# Minibinder mutations against a Flavobacteriaceae flavin mononucleotide-binding protein

The target was a flavin mononucleotide-binding protein from Flavobacteriaceae.

Target sequence: MIKNLEIQQCIQLLGKNYIARLGYIYGSTPHVIPITYFHDAEEKCIISYSSEGHKLDAMRRFDSVSLQVDEITDVHHWQSVLVQGRFQELKGSTAKKYLHKFAEGVQRIIEDHDGDAKFISDFSSRIFGKEAPVVFIIRINAINGKERTGK

Starting binder sequence: GISEEQAALNAAFRARVEELLEAAREEARAEGLDMEAMEAFIAFKRNLLRYLLRDDDLTEEEMEKWFELFKSNARRQLARLRRRKEREERRRQ

Backbone model:
């Protein structure tokens, strides 16, 4: 049976995960890529980072984006959440504050899933690579979810 | 360019954070905690410190707030590693 998730179920799914599918538009073409994210429920936003490049340029030009997260056990048991919102690039002290929230939040989720030292080191290396990260949020406009339970 | 005053503030802040991280490392070592996890934590915090100081724009007030966050994070990491060690010791008994 497929049914809608309640908002709290959607928030729980977003809070347990740190990998999502980010949807954005370039020209008239939709693009979907994986990103690491953190859902800040209090500020009603998704926090993430990017290097300079095609994705970031696209979102600067057209700020309507989506983000999808799921947990799939099998074809009969799954949950999926879709976030719709707007991209906003952060700068200065705000970017520093939000990057810290992102890093702490994702680290805690990884630790709760028995992540090891190598995984934490890899996460740090991805964020703090050769170039400084561009910090952005998705200001959330809508959250919707669906689940399947049983045959 | 960076002013001499800002450079001195940055250097003092960096020194405070490095001292905090080194103290946490030694505490973990003295207690026989998971040093691989502690070193990964320290490396992560050093990367964050480098990022915070990149634009030469932190005020003294901001530096104090960040220092308290670094201190809180170190205490939490030590507590987490202590719980891990206690759990492992119980399994061996």
């Amino acid at each position: 049976m497929i049914k809608n998730l309640e908002i709290q179920q959607c928030i729980q799914l977003l809070g347990k995960n740190y990998i999502a599918r980010l949807g954005y538009i370039y020209g008239s073409t939709p693009h979907v890529i994986p990103i690491t994210y953190f859902h800040d429920a209090e500020e009603k936003c998704i926090i993430s980072y990017s290097s300079e490049g095609h994705k970031l340029d696209a979102m600067r030009r057209f700020d309507s984006v989506s983000l999808q997260v799921d947990e799939i056990t099998d074809v009969h048991h799954w949950q999926s959440v879709l976030v719709q919102g707007r991209f906003q690039e952060l700068k200065g002290s705000t970017a520093k504050k939000y990057l810290h929230k992102f890093a702490e939040g994702v680290q805690r989720i990884i630790e709760d899933h028995d992540g090891d030292a190598k995984f934490i080191s890899d996460f740090s290396s991805r964020i703090f690579g050769k170039e400084a990260p561009v910090v952005f949020i998705i200001r959330i406009n809508a959250i919707n979810g669906k689940e399947r339970t049983g045959k | 360019g960076i002013s001499e005053e800002q450079a001195a503030l940055n250097a003092a802040f960096r020194a405070r954070v490095e001292e905090l991280l080194e103290a946490a490392r030694e505490e973990a070592r003295a207690e026989g905690l998971d040093m691989e996890a502690m070193e990964a934590f320290i490396a992560f915090k050093r990367n964050l410190l480098r990022y915070l100081l990149r634009d030469d724009d932190l005020t003294e007030e901001e530096m104090e707030k960040w220092f308290e966050l670094f201190k809180s994070n170190a205490r939490r990491q030590l507590a987490r590693l202590r719980r891990r060690k206690e759990r492992e010791e119980r399994r061996r008994q």

All structures and effects on binding described here were predicted by computation, and none was measured.

## The central patch and the rim at target Glu111

The first mutant combined Phe44→Leu in binder helix 2 with Arg80→Phe in helix 3. Phe44 had rested against the target's Ala103, Phe123, Ser124, Ile127 and Phe128, while Arg80 had formed a salt bridge with target Glu111. The modelled interface improved, and this mutant became the working design.

Leu44 touched target Gln107 and Ser124, and Phe80 lay against Glu111. Binder Leu48 also reached target His100, and binder Gln77 gained hydrogen bonds to target Gln107 and Glu111, although binder Glu36 eased away from target Ala117. The smaller leucine may have let neighboring side chains settle closer, but neither mutation was tested alone.

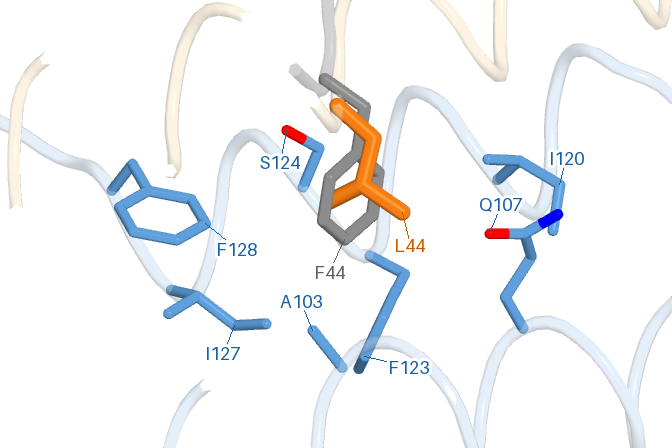
Phe44→Leu, with the old side chain in gray, the new one in orange, and target residues including Gln107, Phe123, Ser124 and Phe128 in blue. In every panel, a dashed line is a polar contact in that particular model; the description keeps to bonds found in a majority of the models.

## The surface around target Leu99 and Phe128

Leu48→Phe and Tyr51→Val were made together in helix 2. Leu48 had contacted target His100 and Phe128, and Tyr51 had spanned target Lys96, Leu99, Phe128 and Pro133. With this pair the modelled interface deteriorated, so the working design stayed as it was.

Phe48 added a contact with Leu99, but Val51 retained only Phe128. The salt bridge to target Lys96 also passed from binder Asp57 to Asp56. Valine was probably too short to cover the surface beneath the tyrosine ring, though the extra bulk at position 48 could also have contributed.

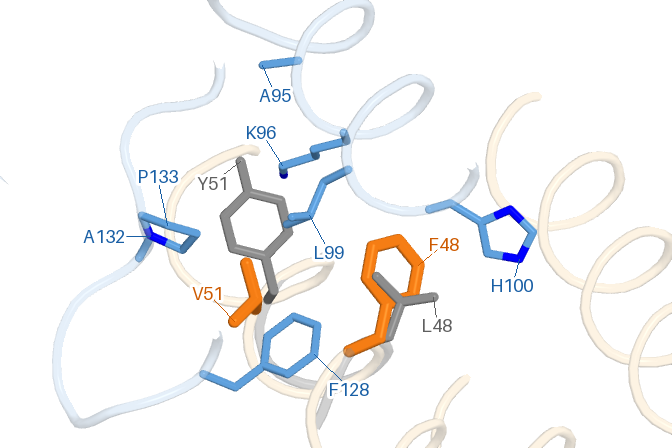
Tyr51→Val and Leu48→Phe beside target Lys96, Leu99, His100, Phe128 and Pro133.

Another helix 2 mutant paired Glu36→Trp with Tyr51→Phe. Glu36 had only grazed target Ala117, whereas Tyr51 had lain across target Lys96, Leu99, Phe128 and Pro133. The modelled interface deteriorated sharply, and both mutations were dropped.

Trp36 leaned on Ala117, and Phe51 exchanged Pro133 for target Ala132. Elsewhere, binder Lys45 lost its salt bridge to target Glu104 and binder Arg76 left target Arg108, while binder Asn73 and Gln77 formed hydrogen bonds to those respective partners. Either the bulky indole or the missing hydroxyl may have driven an unfavorable rearrangement.

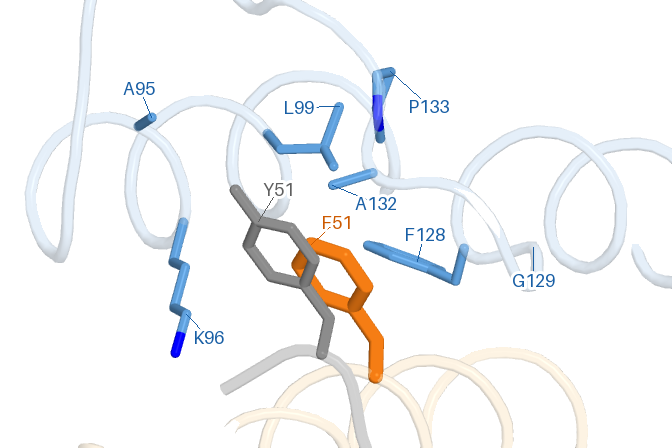
Tyr51→Phe among target Lys96, Leu99, Phe128, Ala132 and Pro133.

## Charged and polar positions along the helices

Arg76→Tyr, in helix 3, replaced a residue that had formed a salt bridge with target Glu104 while lying against the like-charged target Arg108. The modelled interface was essentially unchanged, and the mutation was not kept. Tyr76 still touched Arg108, so relief from charge repulsion may have roughly offset the lost salt bridge.

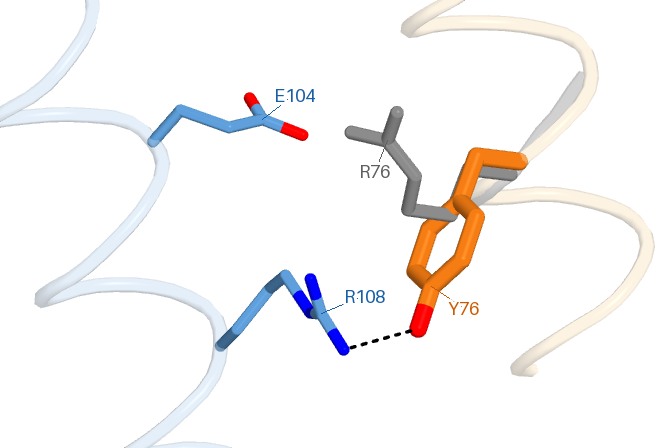
Arg76→Tyr next to target Glu104 and Arg108.

In helix 2, Lys45→Ala shortened another salt-bridge partner of target Glu104. Here the modelled interface deteriorated, and the working design retained lysine.

Ala45 made no lasting contact with the target. Nearby, binder Leu44 traded target Gln107 for Ile120 and Phe128, binder Leu48 traded target His100 for Leu99, and binder Tyr51 lost target Lys96. The charge pair probably helped position helix 2 in this design.

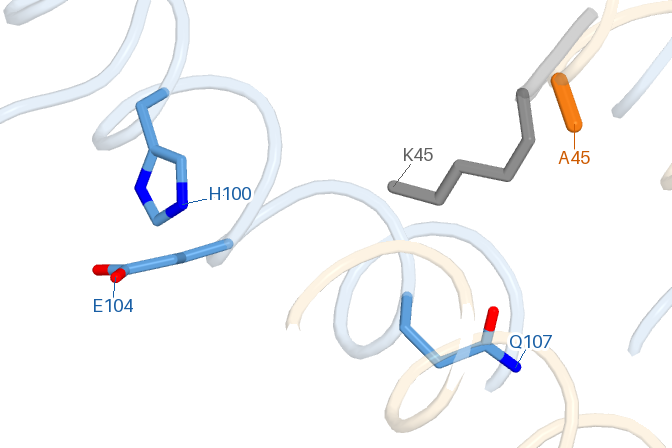
Lys45→Ala with target His100, Glu104 and Gln107.

Lys65→Glu reversed the charge of a helix 3 residue that had no persistent partner on the target. It made no appreciable difference to the modelled interface and was left out. Glu65 also stayed clear of the target, which likely explained the tolerance.

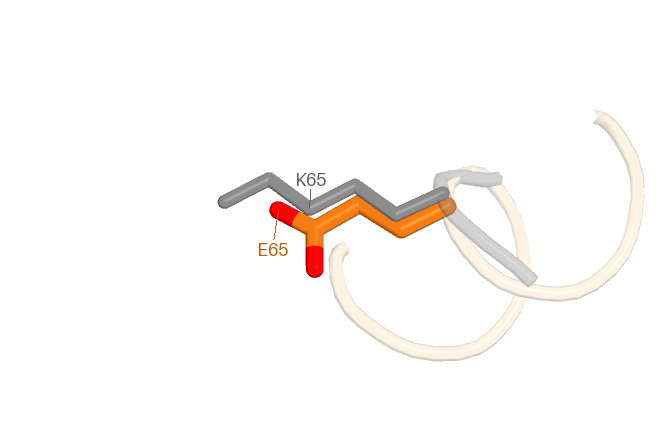
Lys65→Glu, with no target residue near enough to be drawn.

The next mutant carried Glu36→Arg in helix 2 and Gln77→His in helix 3. Glu36 had brushed target Ala117, and Gln77 had hydrogen-bonded to target Gln107 and Glu111. The modelled interface held about level, and neither mutation was adopted.

Arg36 remained at the fringe of Ala117, while His77 preserved the bond to Glu111 but not the one to Gln107. Unless the mutations offset each other, neither that lost bond nor the charge at position 36 seemed to matter much.

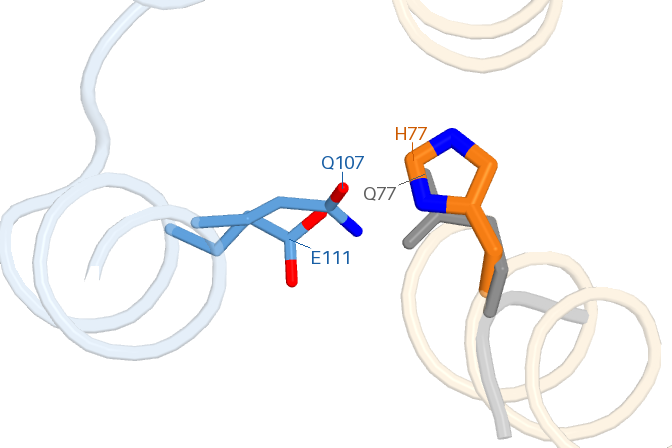
Gln77→His facing target Gln107 and Glu111.

## Contacts at target Ala117, His100 and Ala132

Ala40→Gly removed a helix 2 methyl group that had sat against target Ala117 and Ile120. The result was a deterioration of the modelled interface, so alanine stayed. Gly40 made only a glancing contact with Ile120. The cost probably came from lost nonpolar contact, perhaps compounded by glycine's tendency to destabilize helices.

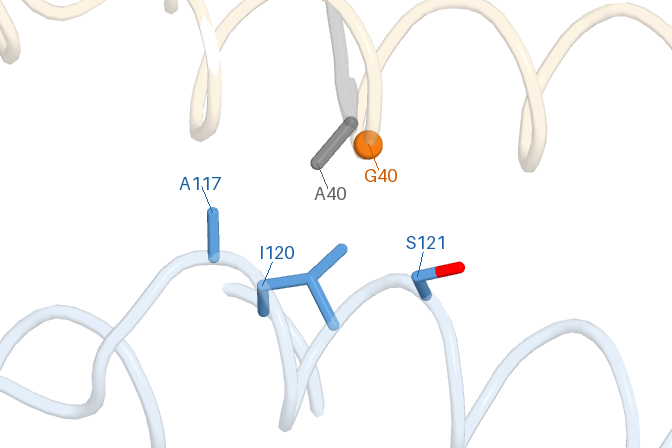
Ala40→Gly opposite target Ala117, Ile120 and Ser121.

In helix 3, Leu69→His changed a side chain that had rested on target His100. The modelled interface deteriorated, and the mutant was set aside.

His69 still touched His100, while target Glu104 lost its salbridge partner, binder Lys45, and gained a hydrogen bond from binder Asn73. A polar imidazole may have covered the target's ring less favorably than an aliphatic side chain did from this position.

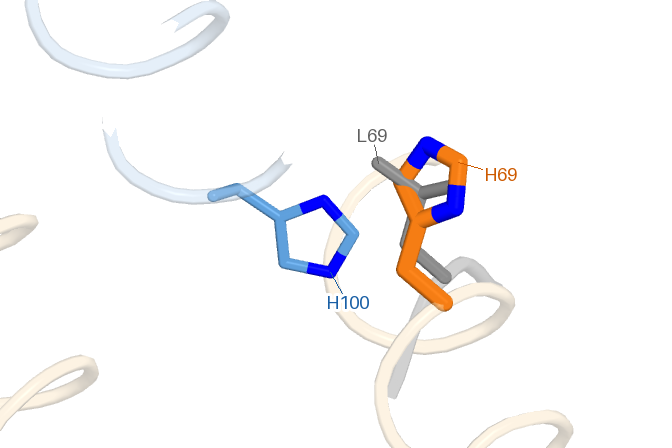
Leu69→His against target His100.

Ala37→Met lengthened a helix 2 side chain that had scarcely reached target Ala117. This improved the modelled interface, and Met37 joined the working design.

The methionine lay against target Glu111, Asp116 and Ala117. Its long, flexible chain apparently filled space that alanine had left open, without bringing a negative charge near the acidic residues.

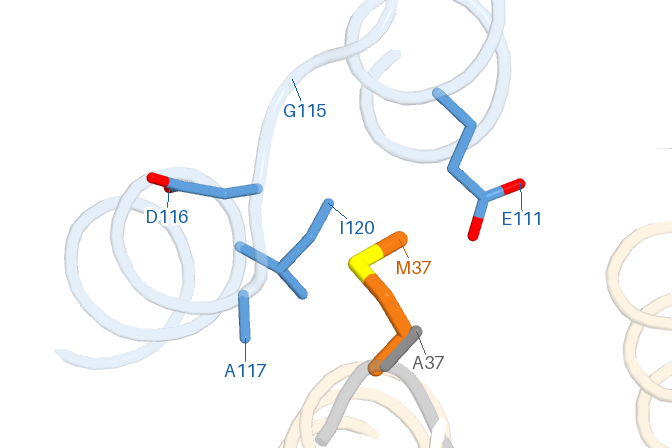
Ala37→Met near target Glu111, Asp116, Ala117 and Ile120.

In the loop after binder helix 2, Arg54→Met altered a residue that had touched target Ala132. Little changed in the modelled interface, and arginine was retained. Met54 made the same contact, suggesting that it did not depend on a positive charge.

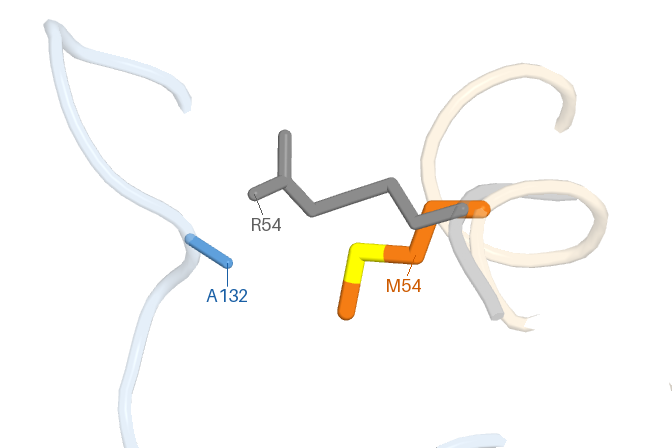
Arg54→Met alongside target Ala132.

Ala40→Tyr put an aromatic ring where the helix 2 alanine had met target Ala117 and Ile120. A large deterioration of the modelled interface followed, and the mutation was discarded.

The binder shifted on the target, with Tyr40 against target Ile120 and Ser121. Binder Met37 lost target Glu111 and Asp116, and binder Asn47 lost its hydrogen bond to target Ser124. Together with the glycine result, this suggested a snug site that a methyl group filled and a ring overcrowded.

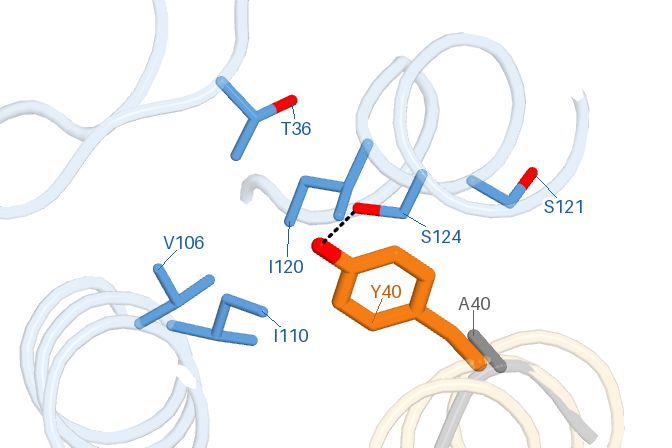
Ala40→Tyr, with the old binder overlaid on the new pose, near target residues including Ile110, Ile120, Ser121 and Ser124.

## The target helix from Lys96 to His100

Leu69→Ile moved the branch point of the helix 3 side chain lying on target His100. The modelled interface stayed much the same, and the working design kept leucine.

Ile69 maintained that contact, although binder Met37 slipped off target Glu111 and binder Leu48 off target Phe128. Set beside the histidine mutant, this implied that aliphatic character mattered more here than exact shape.

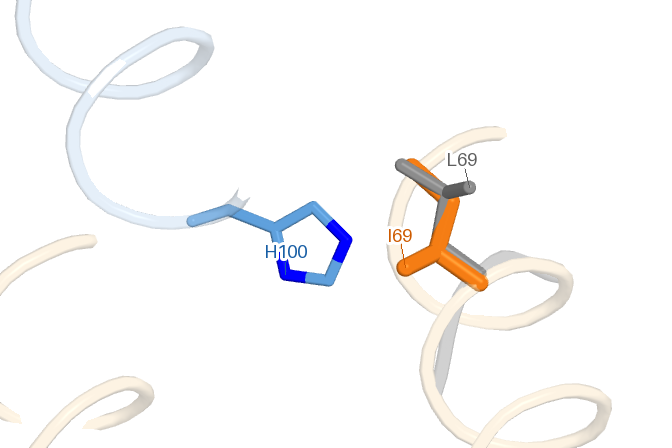
Leu69→Ile next to target His100.

Also in helix 3, Trp66→His replaced an indole that had stretched across target Lys96, Lys97 and His100. The modelled interface improved, and the mutation was carried forward.

His66 gave up Lys97 but still contacted Lys96 and His100, and it added a hydrogen bond to His100. Binder Phe41 reached target Gln107, and binder Leu44 gained target Ile120 and Phe123. Binder Lys45 lost its salt bridge to target Glu104, binder Arg54 its contact with target Ala132, and binder Asn73 its hydrogen bond to His100. The smaller, polar ring may have allowed a closer fit that outweighed these losses.

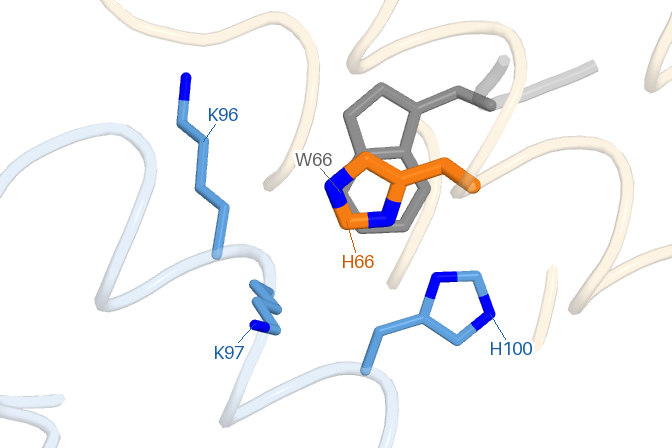
Trp66→His beside target Lys96, Lys97 and His100.

Near the end of helix 2, Leu52→Lys introduced a charge where leucine had lain against target Lys96 and hydrogen-bonded to it through the binder backbone. The modelled interface deteriorated severely, so leucine remained.

Lys52 kept those interactions, touched target His100, and added hydrogen bonds to His100 and the Lys96 backbone. However, binder Asp57 lost its salt bridge to Lys96, and binder Phe41 and Leu44 lost target Gln107 and Ile120, respectively. Confining a positive charge beside the target's lysine probably cost more than the new hydrogen bonds returned.

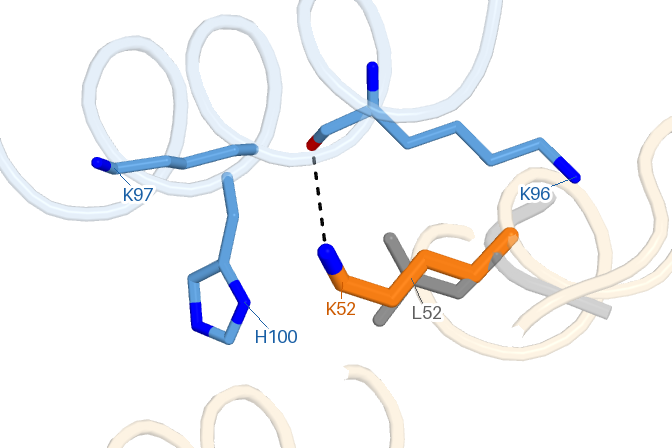
Leu52→Lys with target Lys96, Lys97 and His100.

## The interface as a whole

The best design carried Ala37→Met, Phe44→Leu, Trp66→His and Arg80→Phe. Its modelled interface was greatly improved over the start and was predicted with confidence.

Final binder sequence: GISEEQAALNAAFRARVEELLEAAREEARAEGLDMEMMEAFIALKRNLLRYLLRDDDLTEEEMEKHFELFKSNARRQLAFLRRRKEREERRRQ

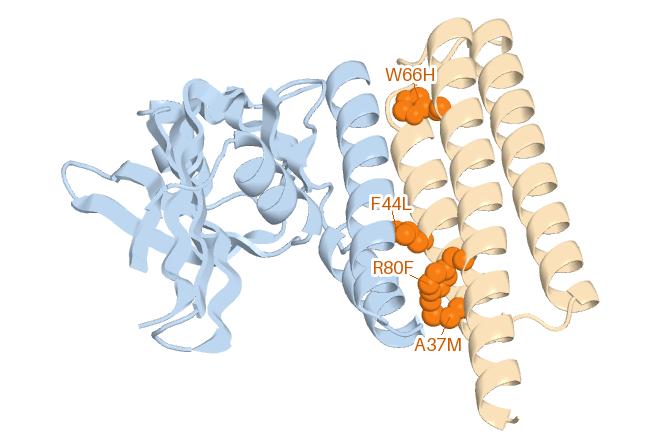
The final complex, with the target in pale blue, the binder in pale orange, and side chains that differ from the start as orange spheres.

Along binder helix 2, the predictions favored nonpolar side chains matched to the available space: a long, flexible methionine at 37 reaching target Glu111, Asp116 and Ala117, and a small alanine at 40 against target Ala117 and Ile120. Binder Leu44, Leu48 and Tyr51 covered the surface around target Phe123, Phe128 and Leu99, although the evidence for them, as for binder Phe80, came only from paired mutations.

Around target Lys96 and His100, the predictions favored an uncharged leucine at binder position 52, a hydrogen-bonding histidine at 66 and an aliphatic residue at 69. Polar links from binder Asn47 to target Ser124, binder Asp57 to target Lys96, and binder Gln77 to target Glu111 accompanied this core. Lysine was preferred to alanine at 45, though its salt bridge was absent from the best design, and positions 54, 65 and 76 tolerated the mutations tried.

The changes to avoid, according to the predictions, were glycine or a large ring at 40, lysine at 52, histidine at 69, and the tested pairs that replaced binder Tyr51.